# Interface mutations in a nanobody against baseplate assembly protein W

The target is the putative prophage MuMc02 baseplate assembly protein W from *Methylococcus capsulatus*.

Target sequence, numbered sequentially: MTSVIGTIASVNWQPRLGQPGDIVQDAADIDQAIRIILTTPKGSDPHRPEFGADILQYVDRPEIEATPYLIAEIADAILLWEPRIELISIRPSFGLAQVTLAITWRFRGVDSKSSGGDSQTRTTEVTL

Starting nanobody, also numbered sequentially: DVQLQESGGGLVQAGGSLRLSCAASGSVLSLAFMGWWRQAPGKEREFVARILISGSIRLADSVKGRFTISIDSAENTLALQMNRLKPEDTAVYYCFAYSDNSYWGQGTQVTVSS

Predicted starting complex, target first:
Amino acid sequence: MTSVIGTIASVNWQPRLGQPGDIVQDAADIDQAIRIILTTPKGSDPHRPEFGADILQYVDRPEIEATPYLIAEIADAILLWEPRIELISIRPSFGLAQVTLAITWRFRGVDSKSSGGDSQTRTTEVTL
Amino acid sequence: DVQLQESGGGLVQAGGSLRLSCAASGSVLSLAFMGWWRQAPGKEREFVARILISGSIRLADSVKGRFTISIDSAENTLALQMNRLKPEDTAVYYCFAYSDNSYWGQGTQVTVSS
């Protein structure tokens, strides 16, 4: 594969976000997108009724019962609504009357290689 | 760790059917999510279908009415029944599972000739 292809599709697939070379800004945009996805109940946006995640129901439930269903809903929502990233891990942490989610991700590569892109994993924390 | 083994790919004429299988082994009792993605030459990997531990199913619009996803939880085997196949369904089909991490199979080739 030549450098021309690497130049054209070098960093990430973000027709909805900034330009190639804005990786710091793009990471901040991804961080915010994940927070919005996970804190928006489905049906709360009348223009996109399926947008968001139905995960608040699990905050008040016992950790051992809730964890696999919570993880499933989070993974589903992120994979559906944030296609520019690869989801690496989801780590819930149940505290007093709250759940903190550590979402580890990286930018999606074009050919399973980052030809000038960023392979660094990043973590977004969301408290519910 | 979870290991995924796909099977059932092959060559089929347009209008035909194939059934893909994905056997999951290892730490399978914690699987929250399983599904299928596909990748055609020169294209990005795209979503096909997934099933959550709750039983909730989602299919890509391009395969609705033609593909069916199911899971045998006793065998931890994910299946994709593909009917009325079209040449644009030609791709490598990857099994995906999520628990504590993302797991991908090695893929199985599906080729639909016209």

Every structure and every effect on binding described here is computed, and none has been measured.

## Residues 33, 54 and 98

The variant F33L changes a CDR1 residue of the starting nanobody. It is predicted to stabilize the complex by a large margin, and it becomes the running best. Both the old phenylalanine and the new leucine pack against the target's A75, D76 and L79, so contacts at this position do not explain the gain. Elsewhere, the binder's E44 forms a new salt bridge with the target's R108, and this pairing of opposite charges may contribute.

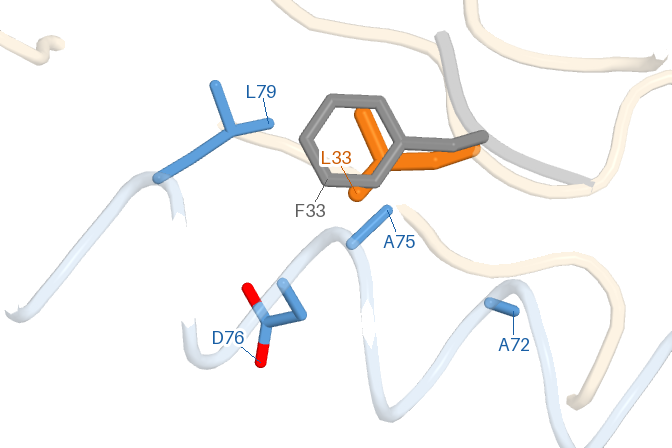
F33L in close-up, with the old side chain in gray, the new one in orange and the target's A72, A75, D76 and L79 in blue. These views use one predicted model apiece and draw its polar contacts as dashes; the description keeps to bonds found in a majority of the models.

The variant S54G alters CDR2. Predicted binding is far weaker, and the mutation is not kept. In the running best, S54 packs against the target's Y69, whereas G54 hardly meets it. Glycine has no side chain to offer the tyrosine, which probably accounts for part of the loss. The modelled salt bridge between the binder's E44 and the target's R108 also disappears.

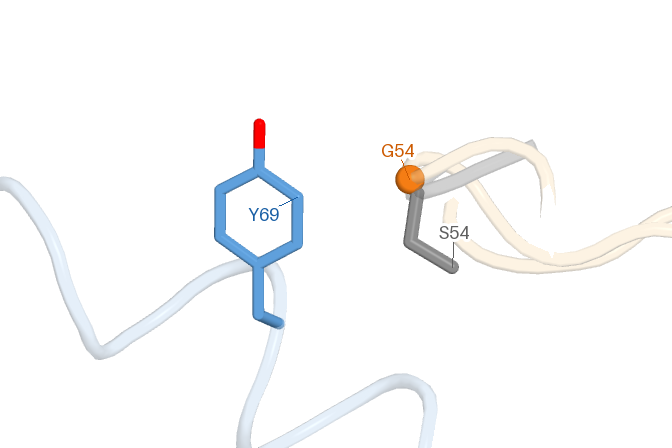
S54G in close-up, with the target's Y69.

The variant Y98W replaces one CDR3 aromatic residue with another. It is inferior by the score, and Y98 stays. In the running best, Y98 packs on the target's I71, A75, L87, S89 and I90, and its side chain hydrogen-bonds to the backbone of I90. W98 gains contact with I88 but loses both I71 and that hydrogen bond. The larger tryptophan probably fits less well among these residues.

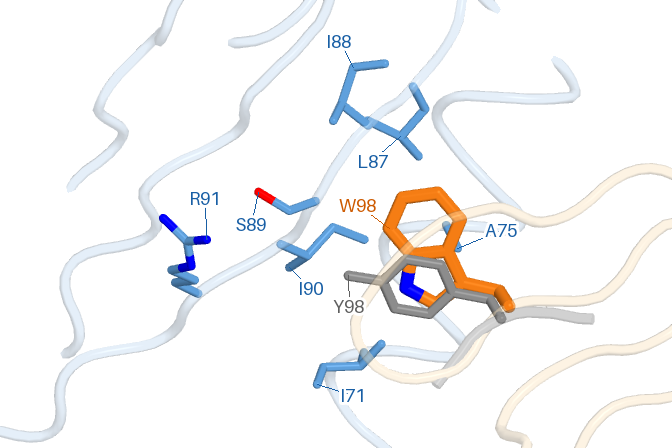
Y98W in close-up, with the target's I71, A75, L87, I88, S89, I90 and R91.

## CDR1 and its neighbors beside the helices

The variant L33V/S54G joins a CDR1 mutation to one in CDR2. It is predicted to destabilize the complex strongly, so the running best is unchanged. V33 packs only on the target's A72, where L33 reaches A75, D76 and L79, and G54 again makes little contact with Y69. Both replacements are smaller than the originals, which fits the thinner modelled interface. S54G is already costly by itself, but this result does not show what L33V adds.

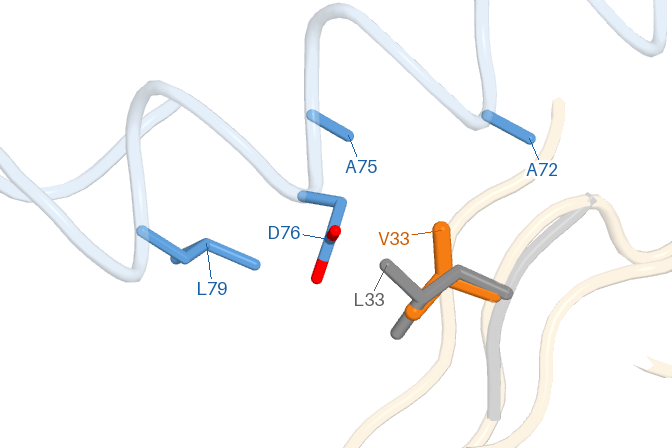
The L33V mutation of L33V/S54G in close-up, with the target's A72, A75, D76 and L79.

The variant A32G/D100E changes CDR1 and CDR3 together. Predicted affinity falls far below that of the running best, which is retained. There, A32 packs on the target's A72, and the backbone of D100 hydrogen-bonds to R91. In the variant, neither new residue can be placed reliably against the target. A32G removes a small nonpolar side chain, while D100E keeps the negative charge on a longer one. The pair does not reveal which change matters more.

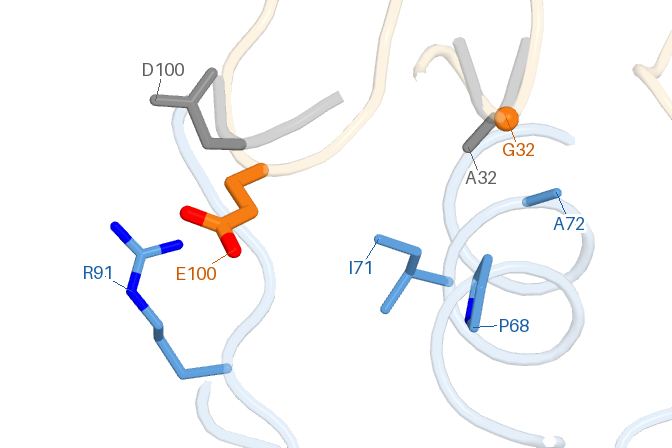
A32G and D100E in close-up, laid onto the earlier design's pose, with the target's P68, I71, A72 and R91.

The variant L33V makes the CDR1 mutation on its own. Predicted binding is again far weaker, and L33 stays. As in the double variant, valine gives up the target's A75, D76 and L79 and packs on A72 instead. The likely reason is size: valine is a shorter nonpolar side chain that no longer covers the same stretch of the helices. With S54 intact, the large predicted loss belongs to L33V alone.

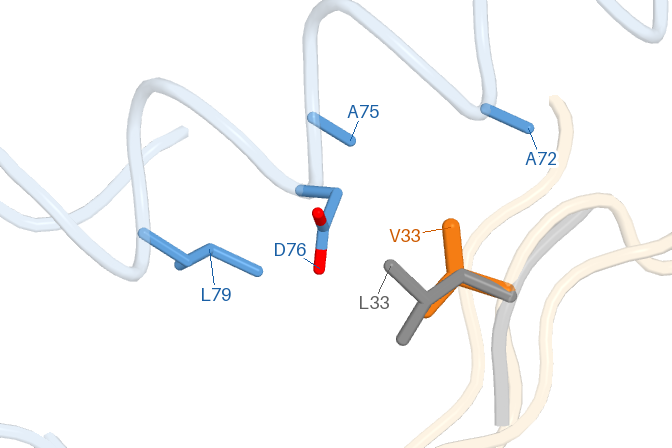
L33V in close-up, with the target's A72, A75, D76 and L79.

The variant L52M swaps one nonpolar CDR2 residue for another. It is inferior by the score and is not carried forward. L52 packs on the target's A72 and D76, and M52 keeps both while adding E73, so the local contacts do not account for the decline. The binder's E44 does lose its salt bridge with the target's R108, which may be part of the cost.

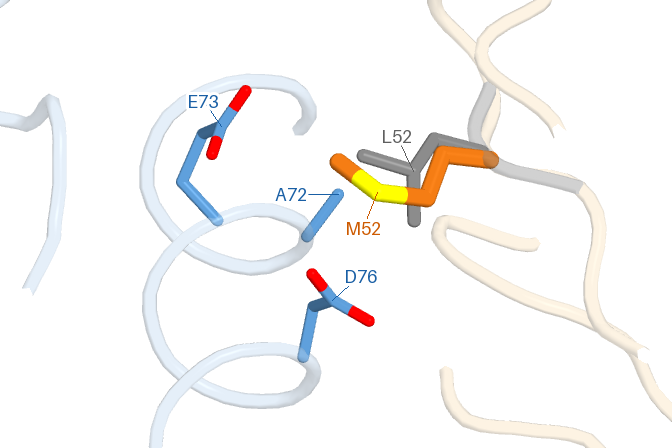
L52M in close-up, with the target's A72, E73 and D76.

## The CDR3 tip and the CDR2 contacts

The variant N101D introduces a negative charge in CDR3. It is predicted to destabilize the complex strongly, and N101 remains. The asparagine lies at the margin of the interface, lightly touching the target's I88, S89 and R91. The aspartate keeps only faint contact with I88 and S89, and forms no salt bridge with R91. Farther away, the E44 salt bridge with the target's R108 is lost and the binder's R45 comes close to that same arginine. This like-charge approach may contribute, though the contacts hardly explain so large a drop.

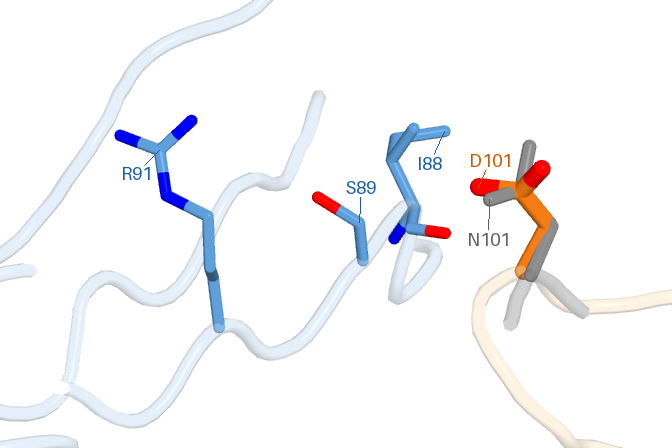
N101D in close-up, with the target's I88, S89 and R91.

The variant R58I/N101Q combines a CDR2 mutation with one in CDR3. Predicted affinity falls sharply, leaving the running best in place. There, R58 packs on the target's L80 despite lying near the like-charged K42, while N101 makes only light contacts. The model finds no dependable position for either replacement. Isoleucine cannot supply the positive charge of arginine, which may matter beside the target's acidic D76, but the two mutations are not separated.

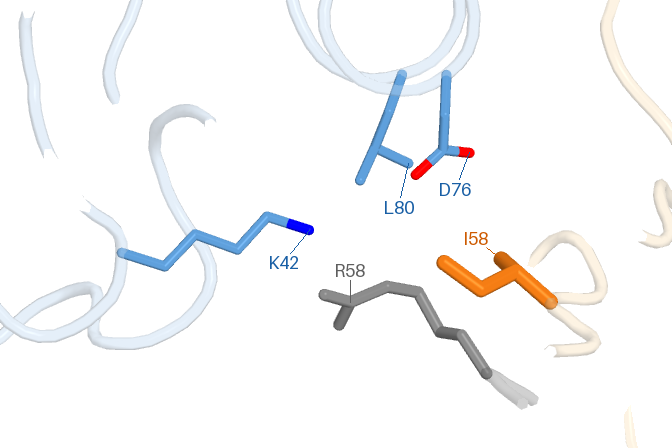
The R58I mutation of R58I/N101Q in close-up, with the target's K42, D76 and L80.

The variant I53K puts a charged residue into CDR2. Predicted binding is much weaker, and the mutation is dropped. I53 packs on the target's P68 and Y69, a largely nonpolar contact. K53 has no trustworthy placement in the modelled complex. A likely reason is polarity, since lysine's charge is poorly suited to a surface that isoleucine covers well.

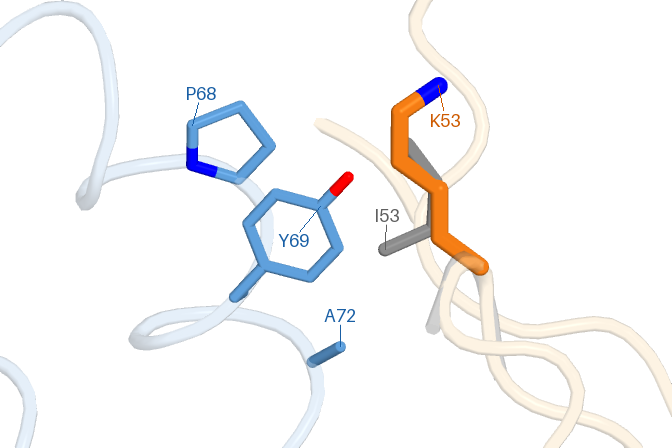
I53K in close-up, with the target's P68, Y69 and A72.

The variant R50K exchanges one positively charged CDR2 residue for another. It is far inferior by the score, so R50 stays. The arginine both packs on the target's D76 and forms a salt bridge with it, but the model cannot settle K50 at the interface. Because lysine carries the same charge, charge alone does not seem to be enough. Arginine's larger charged group may suit D76 better.

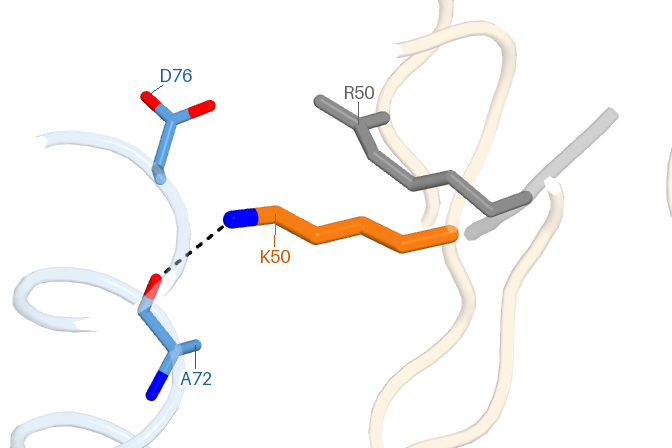
R50K in close-up, with the target's A72 and D76.

The variant S99T makes a small change in CDR3. Predicted binding is weaker, and the running best stands. Serine and threonine alike make only marginal contact with the target's I71, and no other contact changes. The contacts therefore leave this result unexplained.

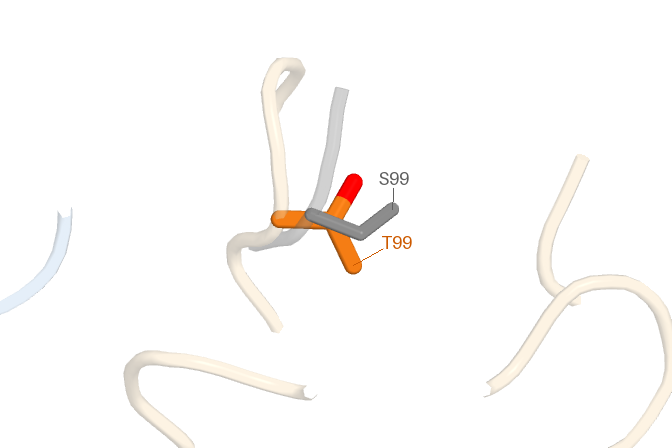
S99T in close-up, with no target residue close enough to be drawn.

The variant S54L/R58W places two larger nonpolar side chains in CDR2. It is predicted to destabilize the complex strongly and is not adopted. The running best has S54 against the target's Y69 and R58 against L80, but neither L54 nor W58 takes up a credible position. Replacing R58 also removes a positive charge near the target's D76, a plausible source of harm. The separate effect of S54L remains unknown.

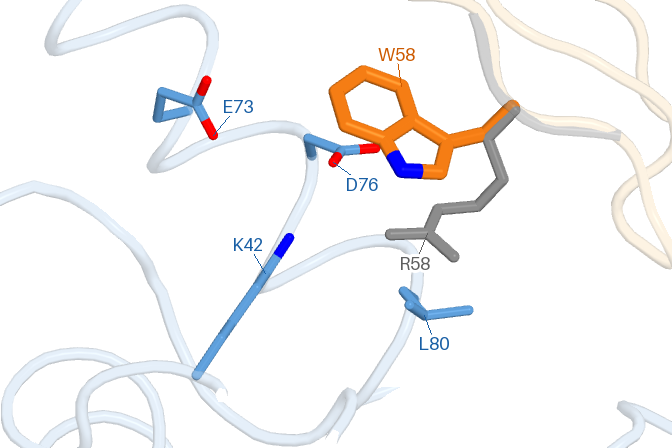
The R58W mutation of S54L/R58W in close-up, laid onto the earlier design's pose, with the target's K42, E73, D76 and L80.

## CDR1 and CDR3 between helix and strand

The variant A32P/N101D pairs a CDR1 mutation with one in CDR3. It is superior by the score and becomes the running best. A32 packs only on the target's A72, whereas P32 also reaches P68 and I71. Proline's larger nonpolar surface probably helps here. D101 barely meets the target's I88, and several contacts vanish elsewhere: W37 with L79, Y98 with S89, and the E44 salt bridge with R108. N101D alone is strongly unfavorable in the earlier background, so the gain depends on its new context. A32P has not been tested by itself.

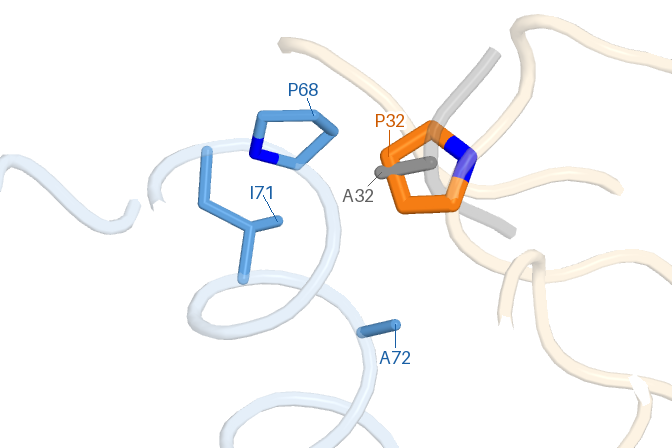
The A32P mutation of A32P/N101D in close-up, with the target's P68, I71 and A72.

The variant Y98F removes a hydroxyl group from the CDR3 aromatic residue. Predicted affinity rises, and the mutation is carried forward. In this background, Y98 packs on the target's I71, A75, L87 and I90. F98 keeps all four and adds I88 and S89. Phenylalanine is less polar than tyrosine and smaller than tryptophan, which probably suits this mostly nonpolar site. The binder's L33 and W37 also gain contact with the target's L79, and a backbone-to-backbone hydrogen bond links D100 to I90.

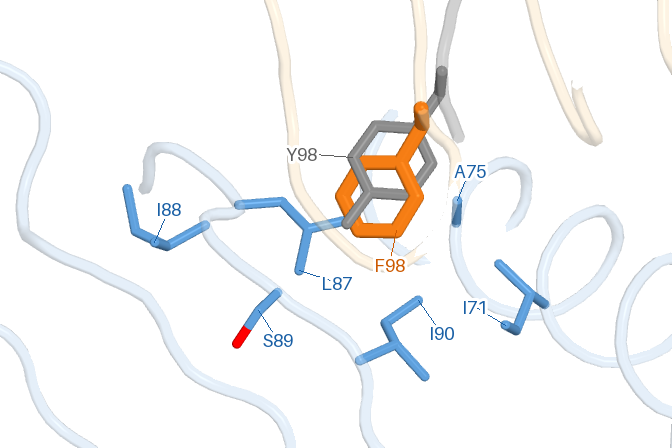
Y98F in close-up, with the target's I71, A75, L87, I88, S89 and I90.

The variant P32R/D100P alters CDR1 and CDR3 at once. Predicted binding is far weaker, and both original residues stay. P32 packs on the target's P68, I71 and A72. D100 packs on R91, forms a salt bridge with it, and makes backbone hydrogen bonds to I90 and R91. No reliable placement emerges for R32 or P100. The variant puts a charge where a nonpolar residue sits and removes the acid facing R91. Either change could be harmful, and their shares cannot be separated.

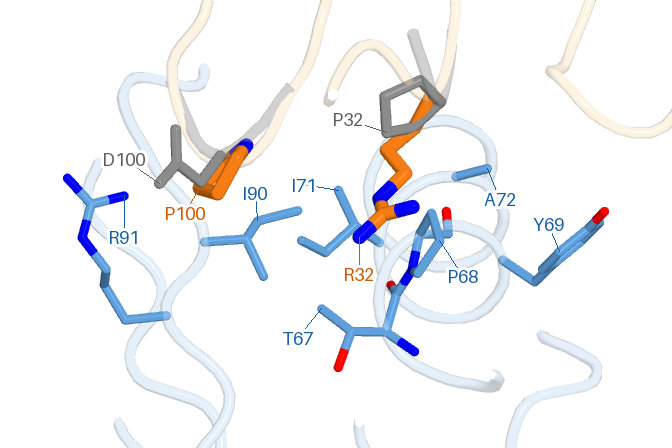
P32R and D100P in close-up, laid onto the earlier design's pose, with the target's T67, P68, Y69, I71, A72, I90 and R91.

The variant S102T adds a methyl group in CDR3. It is inferior by the score, and S102 remains. The serine side chain hydrogen-bonds to the backbone of the target's L87, and a backbone-to-backbone bond joins this position to I88. Threonine retains both and adds a side-chain hydrogen bond to the backbone of I88. Even so, the binder's F98 loses contact with I88, and W37 trades L79 for R108. The extra bulk may disturb these neighboring contacts.

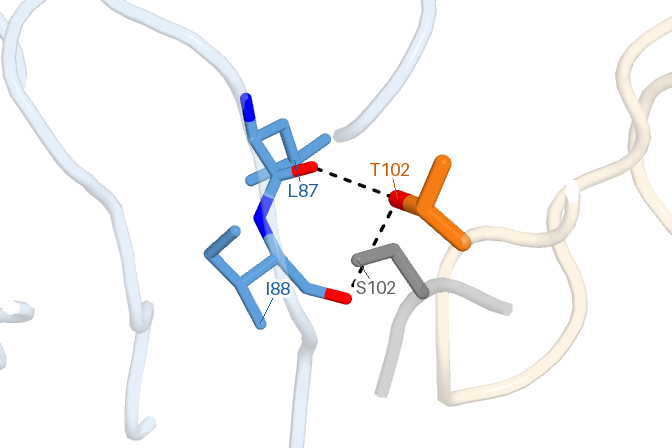
S102T in close-up, with the target's L87 and I88.

The variant S99R/D101N changes two CDR3 residues. Predicted affinity is essentially unchanged, so the running best is kept. R99 touches the target's I71 as lightly as S99 does. D101 forms a salt bridge with the target's R91, which N101 replaces with a hydrogen bond. That remaining polar link may help to limit the cost. The binder's L33, F98 and D100 lose their contacts with L79, I88 and R91, respectively. Opposing effects of the two mutations could be hidden in the combined result.

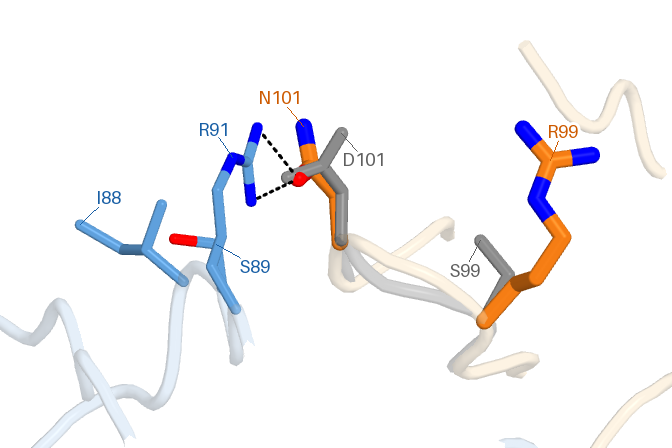
S99R and D101N in close-up, with the target's I88, S89 and R91.

## The complete interface

The overall best design carries F33L, A32P, N101D and Y98F, and its predicted affinity is far above that of the starting nanobody.

Final nanobody sequence: DVQLQESGGGLVQAGGSLRLSCAASGSVLSLPLMGWWRQAPGKEREFVARILISGSIRLADSVKGRFTISIDSAENTLALQMNRLKPEDTAVYYCFAFSDDSYWGQGTQVTVSS

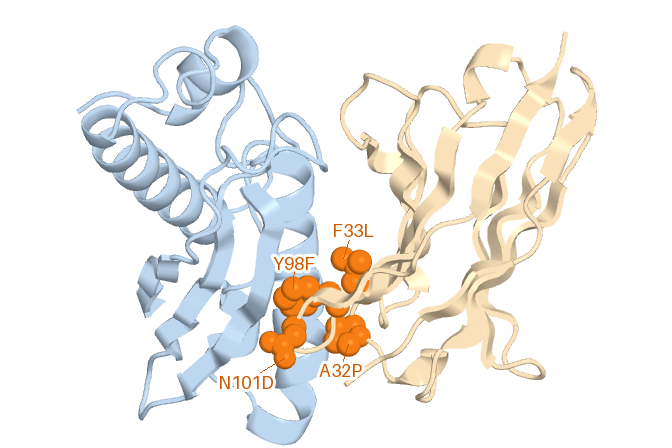
The whole final complex, with the target in pale blue, the binder in pale orange and the side chains that differ from the start as orange spheres.

## What this target wants from a binder

The predictions favor a nonpolar center flanked by well-placed charges. At binder position 33, leucine is preferred to both the larger phenylalanine and the smaller valine. At position 98, phenylalanine is favored over tyrosine, and tyrosine over tryptophan, although the two comparisons come from different backgrounds. Isoleucine at 53 suits the target's P68 and Y69, where lysine is strongly disfavored. Leucine at 52 is preferred to methionine. Proline at 32 looks promising beside P68, I71 and A72, but its support comes from a paired change.

Among the polar positions, R50 is the clearest requirement, since even lysine is a poor substitute opposite the target's D76. R58 and D100 also appear valuable, with D76 and R91 as their respective charged partners, but both have been changed only in pairs. Serine at 54 is better than glycine, and serine at 102 is better than threonine. Position 101 depends on context: aspartate is harmful in one background yet present in the best design, where asparagine, tested together with S99R, does about as well.

The predictions advise against placing a charge on the nonpolar helix surface, trimming the side chains that cover it, or assuming that similar residues are interchangeable. They also caution against judging a mutation by its contact count, because S102T and L52M both add contacts and still score worse.